# Mutating a minibinder against a UPF0033 domain

A phenylalanine on one helix of the target offered a broad aromatic surface, and the starting binder gathered side chains around it. The target was a UPF0033 domain-containing protein from Gammaproteobacteria, possibly represented here by a single domain, and the binder was a 71-residue miniprotein. However plausible they may look, all the structures and binding effects described here were computed, and none was measured.

Target sequence: MQELNFMGMKCPKPLYELQKFLKNNSQCSTFKVFCDDKNAIGDFKSFEDFGVIKINSTNKKDNVIIFEITRAQQNV

Starting binder: SNLEGLSARTLRRIMKREIRRNKRIARRQGRPLPKFFSELERMLRENPGMDEESMRREAQRLLIHIDAFMN

Structure prediction before any mutation:
């Protein structure tokens, strides 16, 4: 499973980098993201509500937030 | 995408314009407009005194969502 290291990034940079990853890696359907800015939780939730991703899990350990994310495939 | 140096008032004006533009695009394409846009509109209306740094952060979030909507 591919892992993305967004540690040290302040919002909205994790969201920007997530969008860039999704655009450039269409073959990758499920991946992990590591963040240390609590505001990333709300930003990624916004993308889930937007229909871009599905957040499979959110785990917090120390100051690290670990997301498991699946690219959403919506019928349009 | 660098919004530094712009006042909160200017950022607010830009954000309202971009929300309107994307509402128009959604209507023309027959696509549902994601609720993010209407929620952001409401947030802007309810928070007229938001500081410049917070406004810049929200404008950046808006641009990211527009990119996702258009692509």
């Amino acid at each position: 499973m591919q892992e993305l290291n967004f540690m040290g990034m302040k919002c909205p940079k994790p969201l920007y980098e997530l969008q860039k990853f999704l655009k450039n890696n269409s073959q990758c359907s499920t991946f992990k993201v590591f963040c240390d800015d609590k505001n990333a939780i709300g930003d990624f939730k916004s993308f889930e509500d937007f229909g871009v991703i599905k957040i499979n899990s959110t785990n917090k350990k120390d100051n690290v937030i670990i997301f498991e994310i699946t690219r959403a495939q919506q019928n349009v | 995408s660098n919004l530094e140096g712009l006042s909160a008032r200017t950022l607010r004006r830009i954000m309202k314009r971009e929300i309107r533009r994307n509402k128009r695009i959604a209507r023309r394409q027959g696509r549902p407009l994601p609720k993010f846009f209407s929620e952001l509109e409401r947030m802007l209306r309810e928070n007229p005194g938001m500081d410049e740094e917070s406004m810049r952060r929200e404008a950046q979030r808006l641009l990211i969502h527009i990119d996702a909507f258009m692509n």

That phenylalanine, target F50, lay beside a nonpolar stretch formed by P12, L15, Y16 and F47, with the polar residues Q19, K23, D43 and S46 around it. The binder approached F50 with P34 from a loop and F36 and F37 from helix 2. Its helix 3 ran across the rest of the site, from Q60 and R61 near target P12 to A68 and F69 at target F50.

Every mutation was made in the binder. Each trial was compared with the parent sequence, meaning the best design up to that point.

## Trial 1: D67S

D67S gave a predicted loss. In helix 3 of the parent sequence, D67 formed a hydrogen bond with target Q19 and a salt bridge with target K23. Serine is shorter and uncharged, so it cannot form that salt bridge, which may explain the result. The mutant had no reliably modelled binding position from which to read new contacts, and D67 was kept.

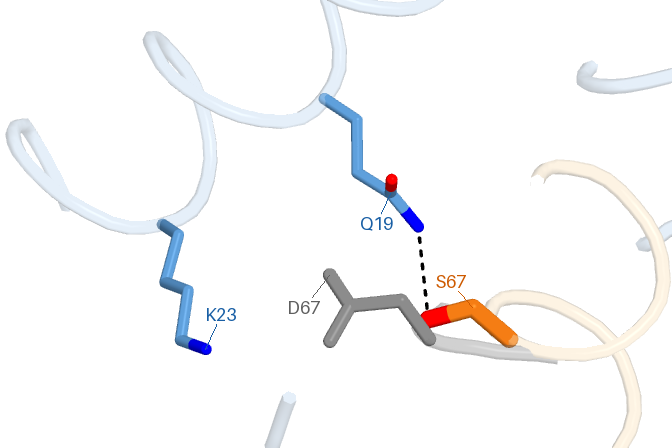
D67S beside target Q19 and K23, with the old side chain in gray, the new one in orange and target residues in blue. In every panel, a dashed line is a polar contact in that particular model; the text follows the consensus of the predictions, so the two can differ.

## Trial 2: F36Y+A59L

Computed binding went up with F36Y+A59L. Tyrosine preserved the aromatic ring at position 36 in helix 2 and rested against target F50, as phenylalanine had. Position 59 in helix 3 made no consistent contact with the target as either alanine or leucine. Elsewhere, the backbone of binder I64 gained a hydrogen bond to target Q19.

A small adjustment in the seating of helix 3 may have helped, but neither mutation could be credited separately. Both entered the parent sequence.

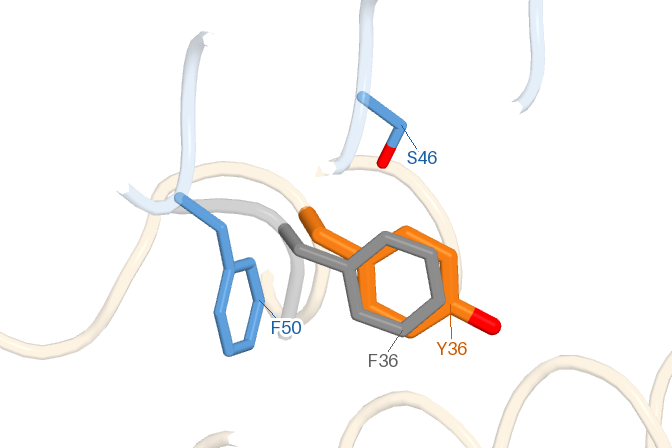
F36Y with target S46 and F50.

## Trial 3: P34S+I64R

P34S+I64R scored far below the parent sequence, and no dependable complex was predicted. Binder P34 had touched target F50 from the loop, while I64 in helix 3 had lain against target P12, L15, Y16 and F47. Serine removed proline's rigid, nonpolar ring, and arginine brought a charge to a largely hydrophobic patch. Either could have been damaging, and the pair was discarded.

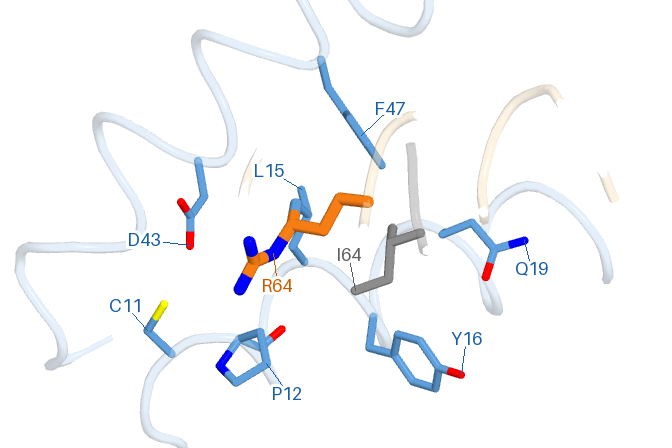
I64R among target C11, P12, L15, Y16, Q19, D43 and F47.

## Trial 4: Q60M

Q60M was expected to help. In the parent sequence, this helix 3 glutamine only grazed target P12, whereas methionine settled against it. A flexible, nonpolar side chain probably suited the proline ring better than a polar amide did.

The hydrogen bond from the binder's I64 backbone to target Q19 disappeared, so a favorable prediction did not depend on keeping it. M60 was carried forward.

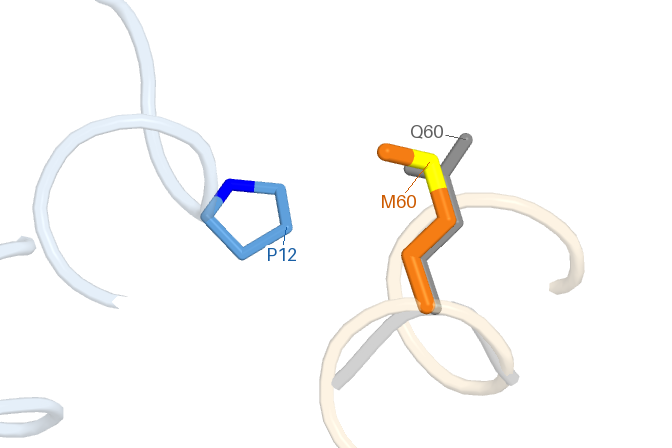
Q60M next to target P12.

## Trial 5: R61Y

R61Y produced a predicted gain. Arginine at this helix 3 position had contacted target P12 and D43, forming a salt bridge with the latter. Tyrosine touched both, replaced the salt bridge with a hydrogen bond, and also reached target L15. Farther along, binder D67 and N71 gained packing against target Q19 and K23, respectively, while binder R57 lost its packing against target P12.

Tyrosine seemed well matched to this mixed surface, offering a ring to the nonpolar residues and a hydroxyl to the aspartate. A salt bridge near solvent can be worth less than it appears, because water already accommodates both charges well. Y61 joined the parent sequence.

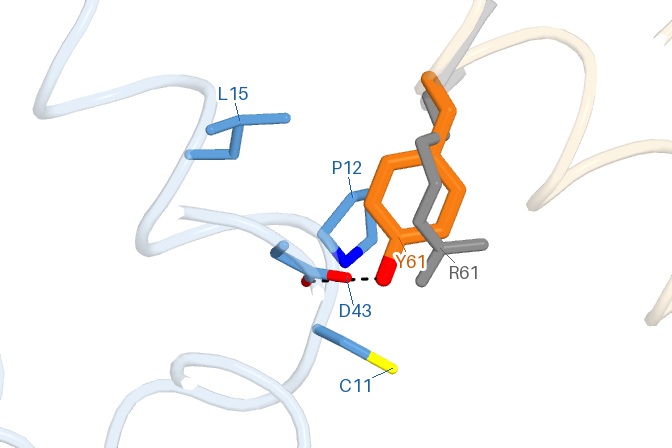
R61Y with target C11, P12, L15 and D43.

## Trial 6: Y61R+H65L

With Y61R+H65L, computed binding fell sharply. The restored arginine regained its salt bridge to target D43 and formed a hydrogen bond to target S46, but lacked tyrosine's contacts with P12 and L15. One turn along helix 3, H65 had hydrogen-bonded to target S46 while lying against F47 and F50. Leucine touched all of these and L15 too, but its side chain could not make the hydrogen bond.

Binder D67 and N71 also lost packing against target K23, as did binder A68 against target F50. Since one mutation reversed an earlier gain, the loss could not be assigned to leucine alone. Neither was retained.

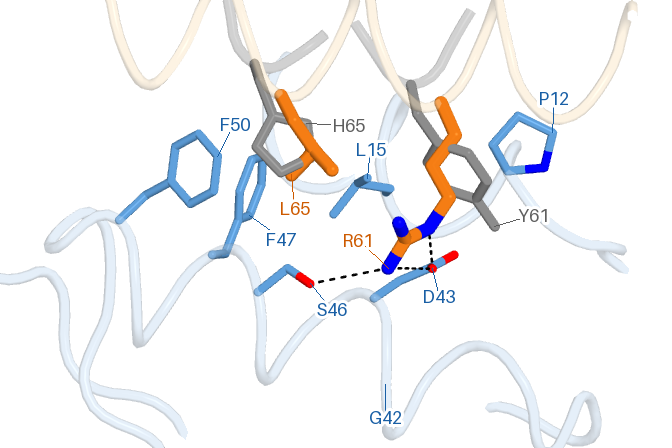
Y61R+H65L with target P12, L15, G42, D43, S46, F47 and F50.

## Trial 7: R57H

R57H was expected to hurt. Arginine at this position in helix 3 only brushed target C11 and P12, and histidine did the same. The contacts did not explain the difference, and R57 stayed.

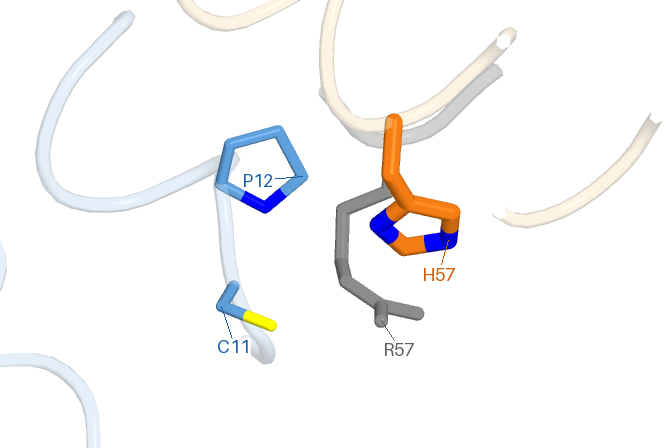
R57H near target C11 and P12.

## Trial 8: Y36S+I64M

A large predicted loss followed Y36S+I64M, and the binder could not be placed with confidence. Serine removed the helix 2 ring that had rested on target F50. Methionine kept position 64 nonpolar, but replaced the compact, branched isoleucine that had fitted against target L15, Y16, Q19 and F47. Lost aromatic packing, a poorer shape in helix 3, or both could have been responsible. The parent sequence was unchanged.

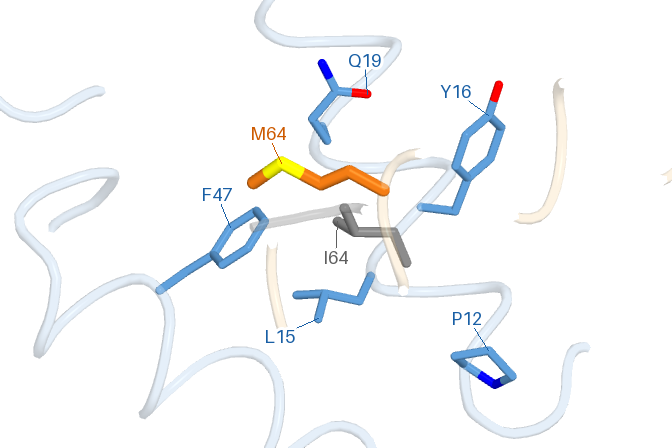
I64M among target P12, L15, Y16, Q19 and F47.

## Trial 9: A68L

A68L sent computed binding steeply down. The methyl group of A68 in helix 3 had sat against target F47 and F50, and the leucine mutant yielded no trustworthy arrangement of the two proteins. The likely reason was crowding: where a helix passes close to aromatic rings, a larger side chain can push it away even if the chemistry is compatible. Alanine was kept.

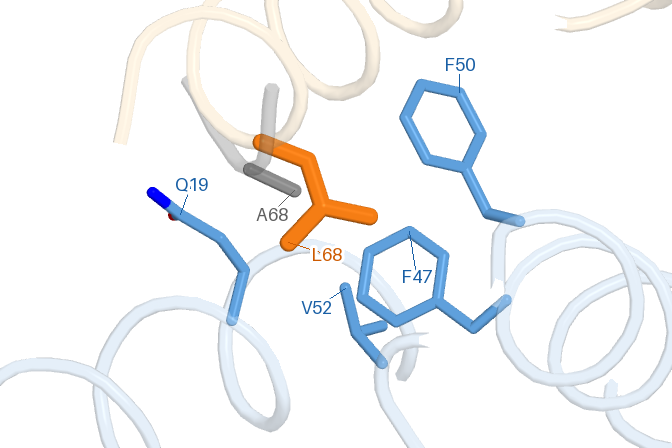
A68L with target Q19, F47, F50 and V52.

## Trial 10: H65V

H65V scored well below the parent sequence in the prediction, with the binder's position left uncertain. Valine could not reproduce histidine's hydrogen bond to target S46 and had less reach toward target F47 and F50. Its branching next to the backbone is also relatively unfavorable in a helix. Any of these differences might have contributed, and the mutation was dropped.

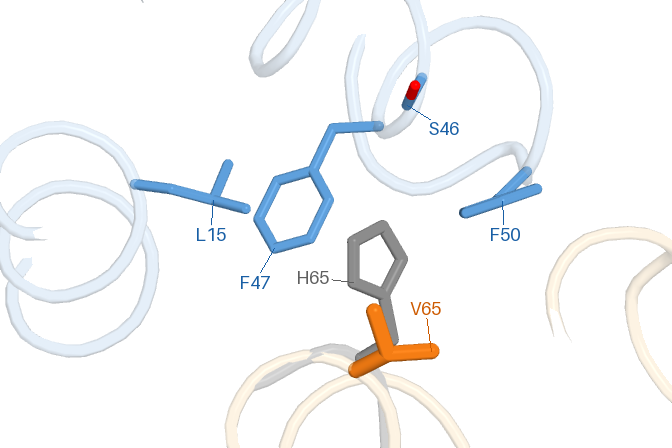
H65V with target L15, S46, F47 and F50.

## Trial 11: P34I+R57E

P34I+R57E was expected to hurt considerably. Unlike proline, isoleucine at loop position 34 made no lasting contact with the target, while E57 skimmed target C11 and P12 much as arginine had. Binder L33 moved into contact with target F50, and binder A68 with target Q19. Meanwhile, binder F37 lost target F50, binder H65 lost its hydrogen bond to target S46, and binder D67 no longer packed against target K23.

These changes suggested a rearrangement around the loop, although the charge reversal at position 57 could also have mattered. Both mutations were set aside.

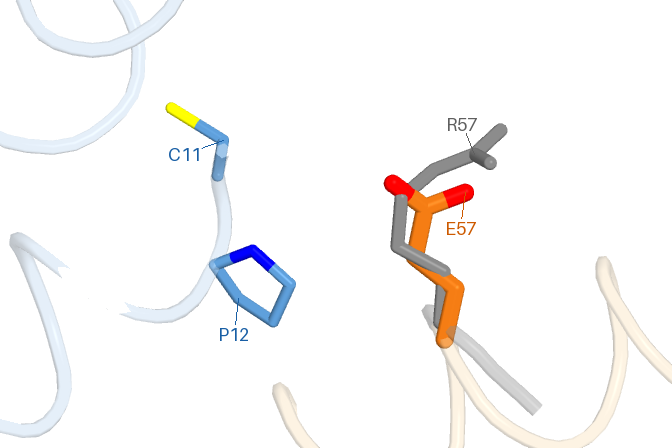
R57E near target C11 and P12.

## Trial 12: D67E+F69L

Computed binding went down with D67E+F69L, both in helix 3. Glutamate kept the salt bridge to target K23 and still touched target Q19, but lost aspartate's hydrogen bond to Q19 and its packing against K23. Leucine at position 69 still met target F50, though without an aromatic ring. Preserving charge and hydrophobic character was evidently not enough, but the cost could not be divided between the mutations. D67 and F69 remained.

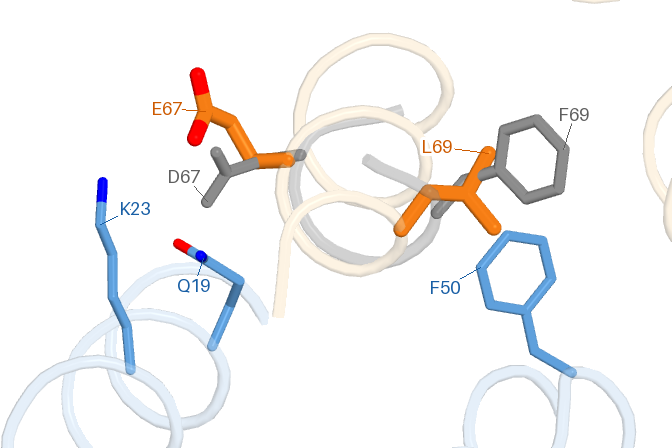
D67E+F69L with target Q19, K23 and F50.

## Trial 13: M60V

M60V brought a large predicted loss. Both side chains contacted target P12, so the contacts alone did not account for it. Valine is shorter, less adaptable and less suited to a helix than methionine, and may have covered the proline less well. Together with the Q60M result, this suggested that position 60 benefited from both length and nonpolar character. Methionine stayed.

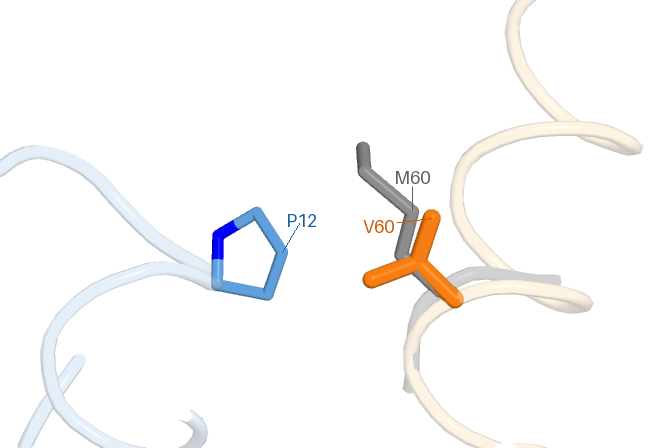
M60V next to target P12.

## Trial 14: F37L

F37L scored far below the parent sequence in computed binding. Leucine in helix 2 still touched target F50, but binder M60 lost contact with target P12, and binder D67 lost packing against target Q19 and K23. Because these effects appeared across helix 3, the larger phenylalanine ring may have helped hold the binder's helices in position against the target. F37 was retained.

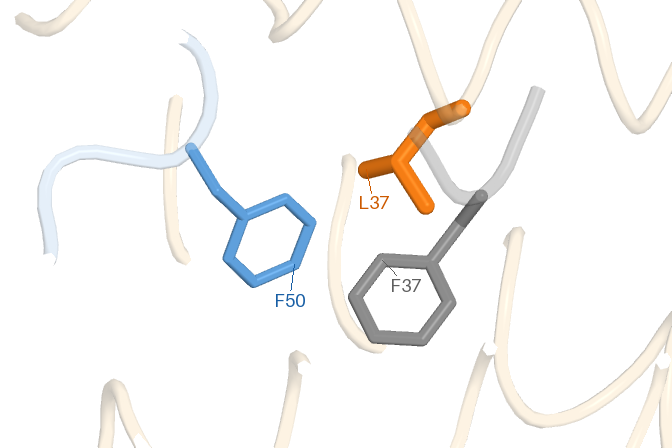
F37L beside target F50.

## Trial 15: R57Q

R57Q left predicted binding essentially unchanged. Glutamine kept the faint contact with target C11 but not the one with P12. A positive charge therefore seemed unnecessary at this position, where another long, polar side chain served about as well. With no clear gain, the parent sequence kept arginine.

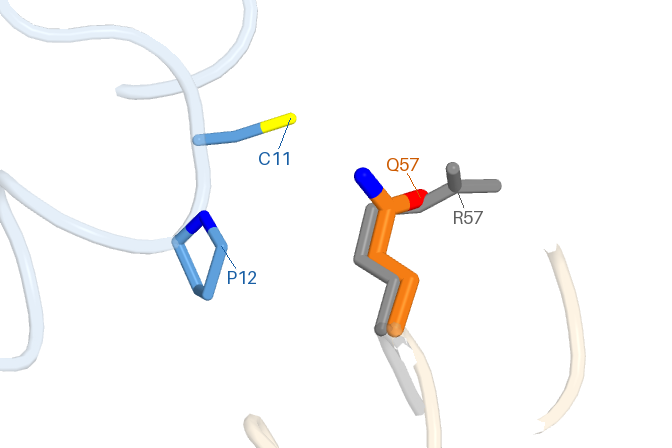
R57Q near target C11 and P12.

## Trial 16: H65N

Computed binding dropped markedly with H65N, and no convincing complex emerged. Asparagine can form hydrogen bonds, but it is smaller than histidine and has no aromatic ring to lay against target F47 and F50. Polarity alone apparently could not replace a residue that both contacted those rings and reached target S46. The mutation was not kept.

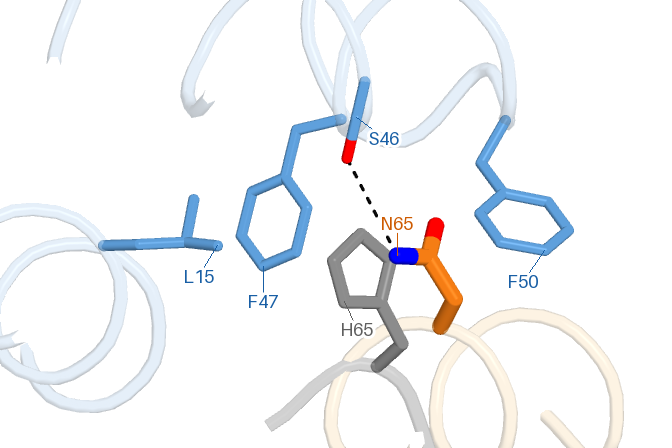
H65N with target L15, S46, F47 and F50.

## Trial 17: H65K

H65K gave a predicted loss, though a smaller one than valine or asparagine had. Lysine maintained contact with target F47 and F50, presumably through its long hydrocarbon segment, but made no hydrogen bond to target S46. The comparison suggested that reach preserved part of histidine's role, while histidine best combined packing with polar bonding. H65 remained.

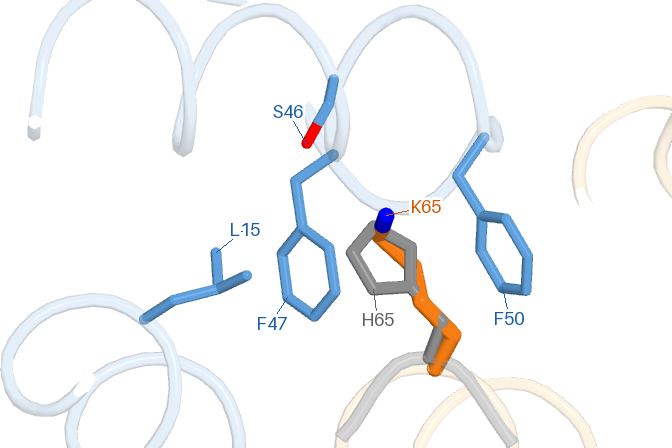
H65K with target L15, S46, F47 and F50.

## Trial 18: R57A

R57A was expected to hurt substantially. Alanine gave up arginine's light contacts with target C11 and P12, the binder shifted on the target, and binder M60 lost its contact with P12. Since glutamine had been tolerated and histidine less so, a long, flexible side chain may have helped position this part of helix 3. The sparse direct contacts left that explanation uncertain. R57 was kept.

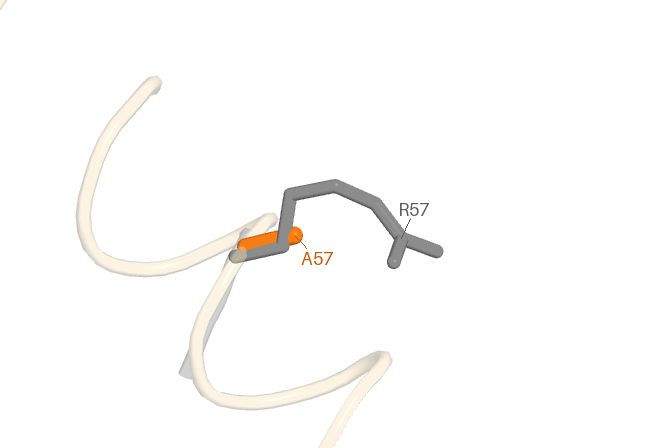
R57A with the old binder laid onto the new pose, and no target residue close enough to be drawn.

## The resulting design

The best design was the parent sequence established in trial 5, carrying F36Y+A59L+Q60M+R61Y. It scored far above the starting binder in predicted binding, and its interface was modelled with confidence.

Final binder: SNLEGLSARTLRRIMKREIRRNKRIARRQGRPLPKYFSELERMLRENPGMDEESMRRELMYLLIHIDAFMN

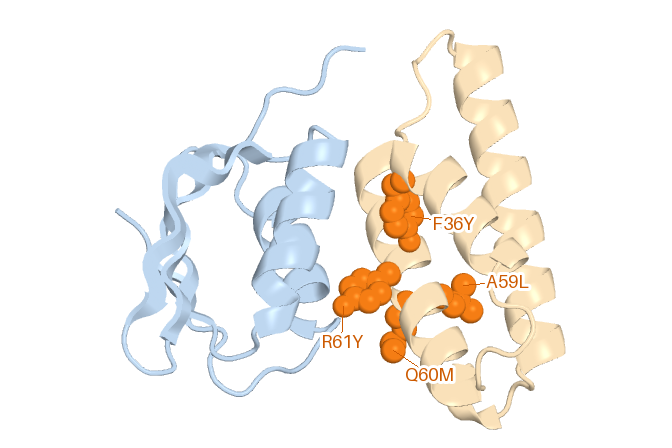
The whole final complex, with the target in pale blue, the binder in pale orange and side chains that differ from the start as orange spheres.

## What the predictions favored

Around target F47 and F50, the predictions favored close packing with specific shapes: an aromatic F37, a small A68, and an H65 that also hydrogen-bonded to target S46. Binder P34, Y36 and F69 completed the surround of F50, and I64 covered target L15, Y16, Q19 and F47. These last four were changed only in pairs of mutations, so their individual requirements were less certain.

Near target P12, the predictions preferred a long, nonpolar M60 and a Y61 that joined contact with P12 and L15 to a hydrogen bond with D43. At the other edge, binder D67 supplied a short acidic side chain for target Q19 and K23, with binder N71 also touching K23. Position 57 did best with arginine or glutamine despite making little contact.

The changes to avoid, on these predictions, were added bulk at binder position 68, leucine in place of the ring at 37, short side chains at 57, 60 or 67, and replacements for H65 that gave up either its packing or its hydrogen bond.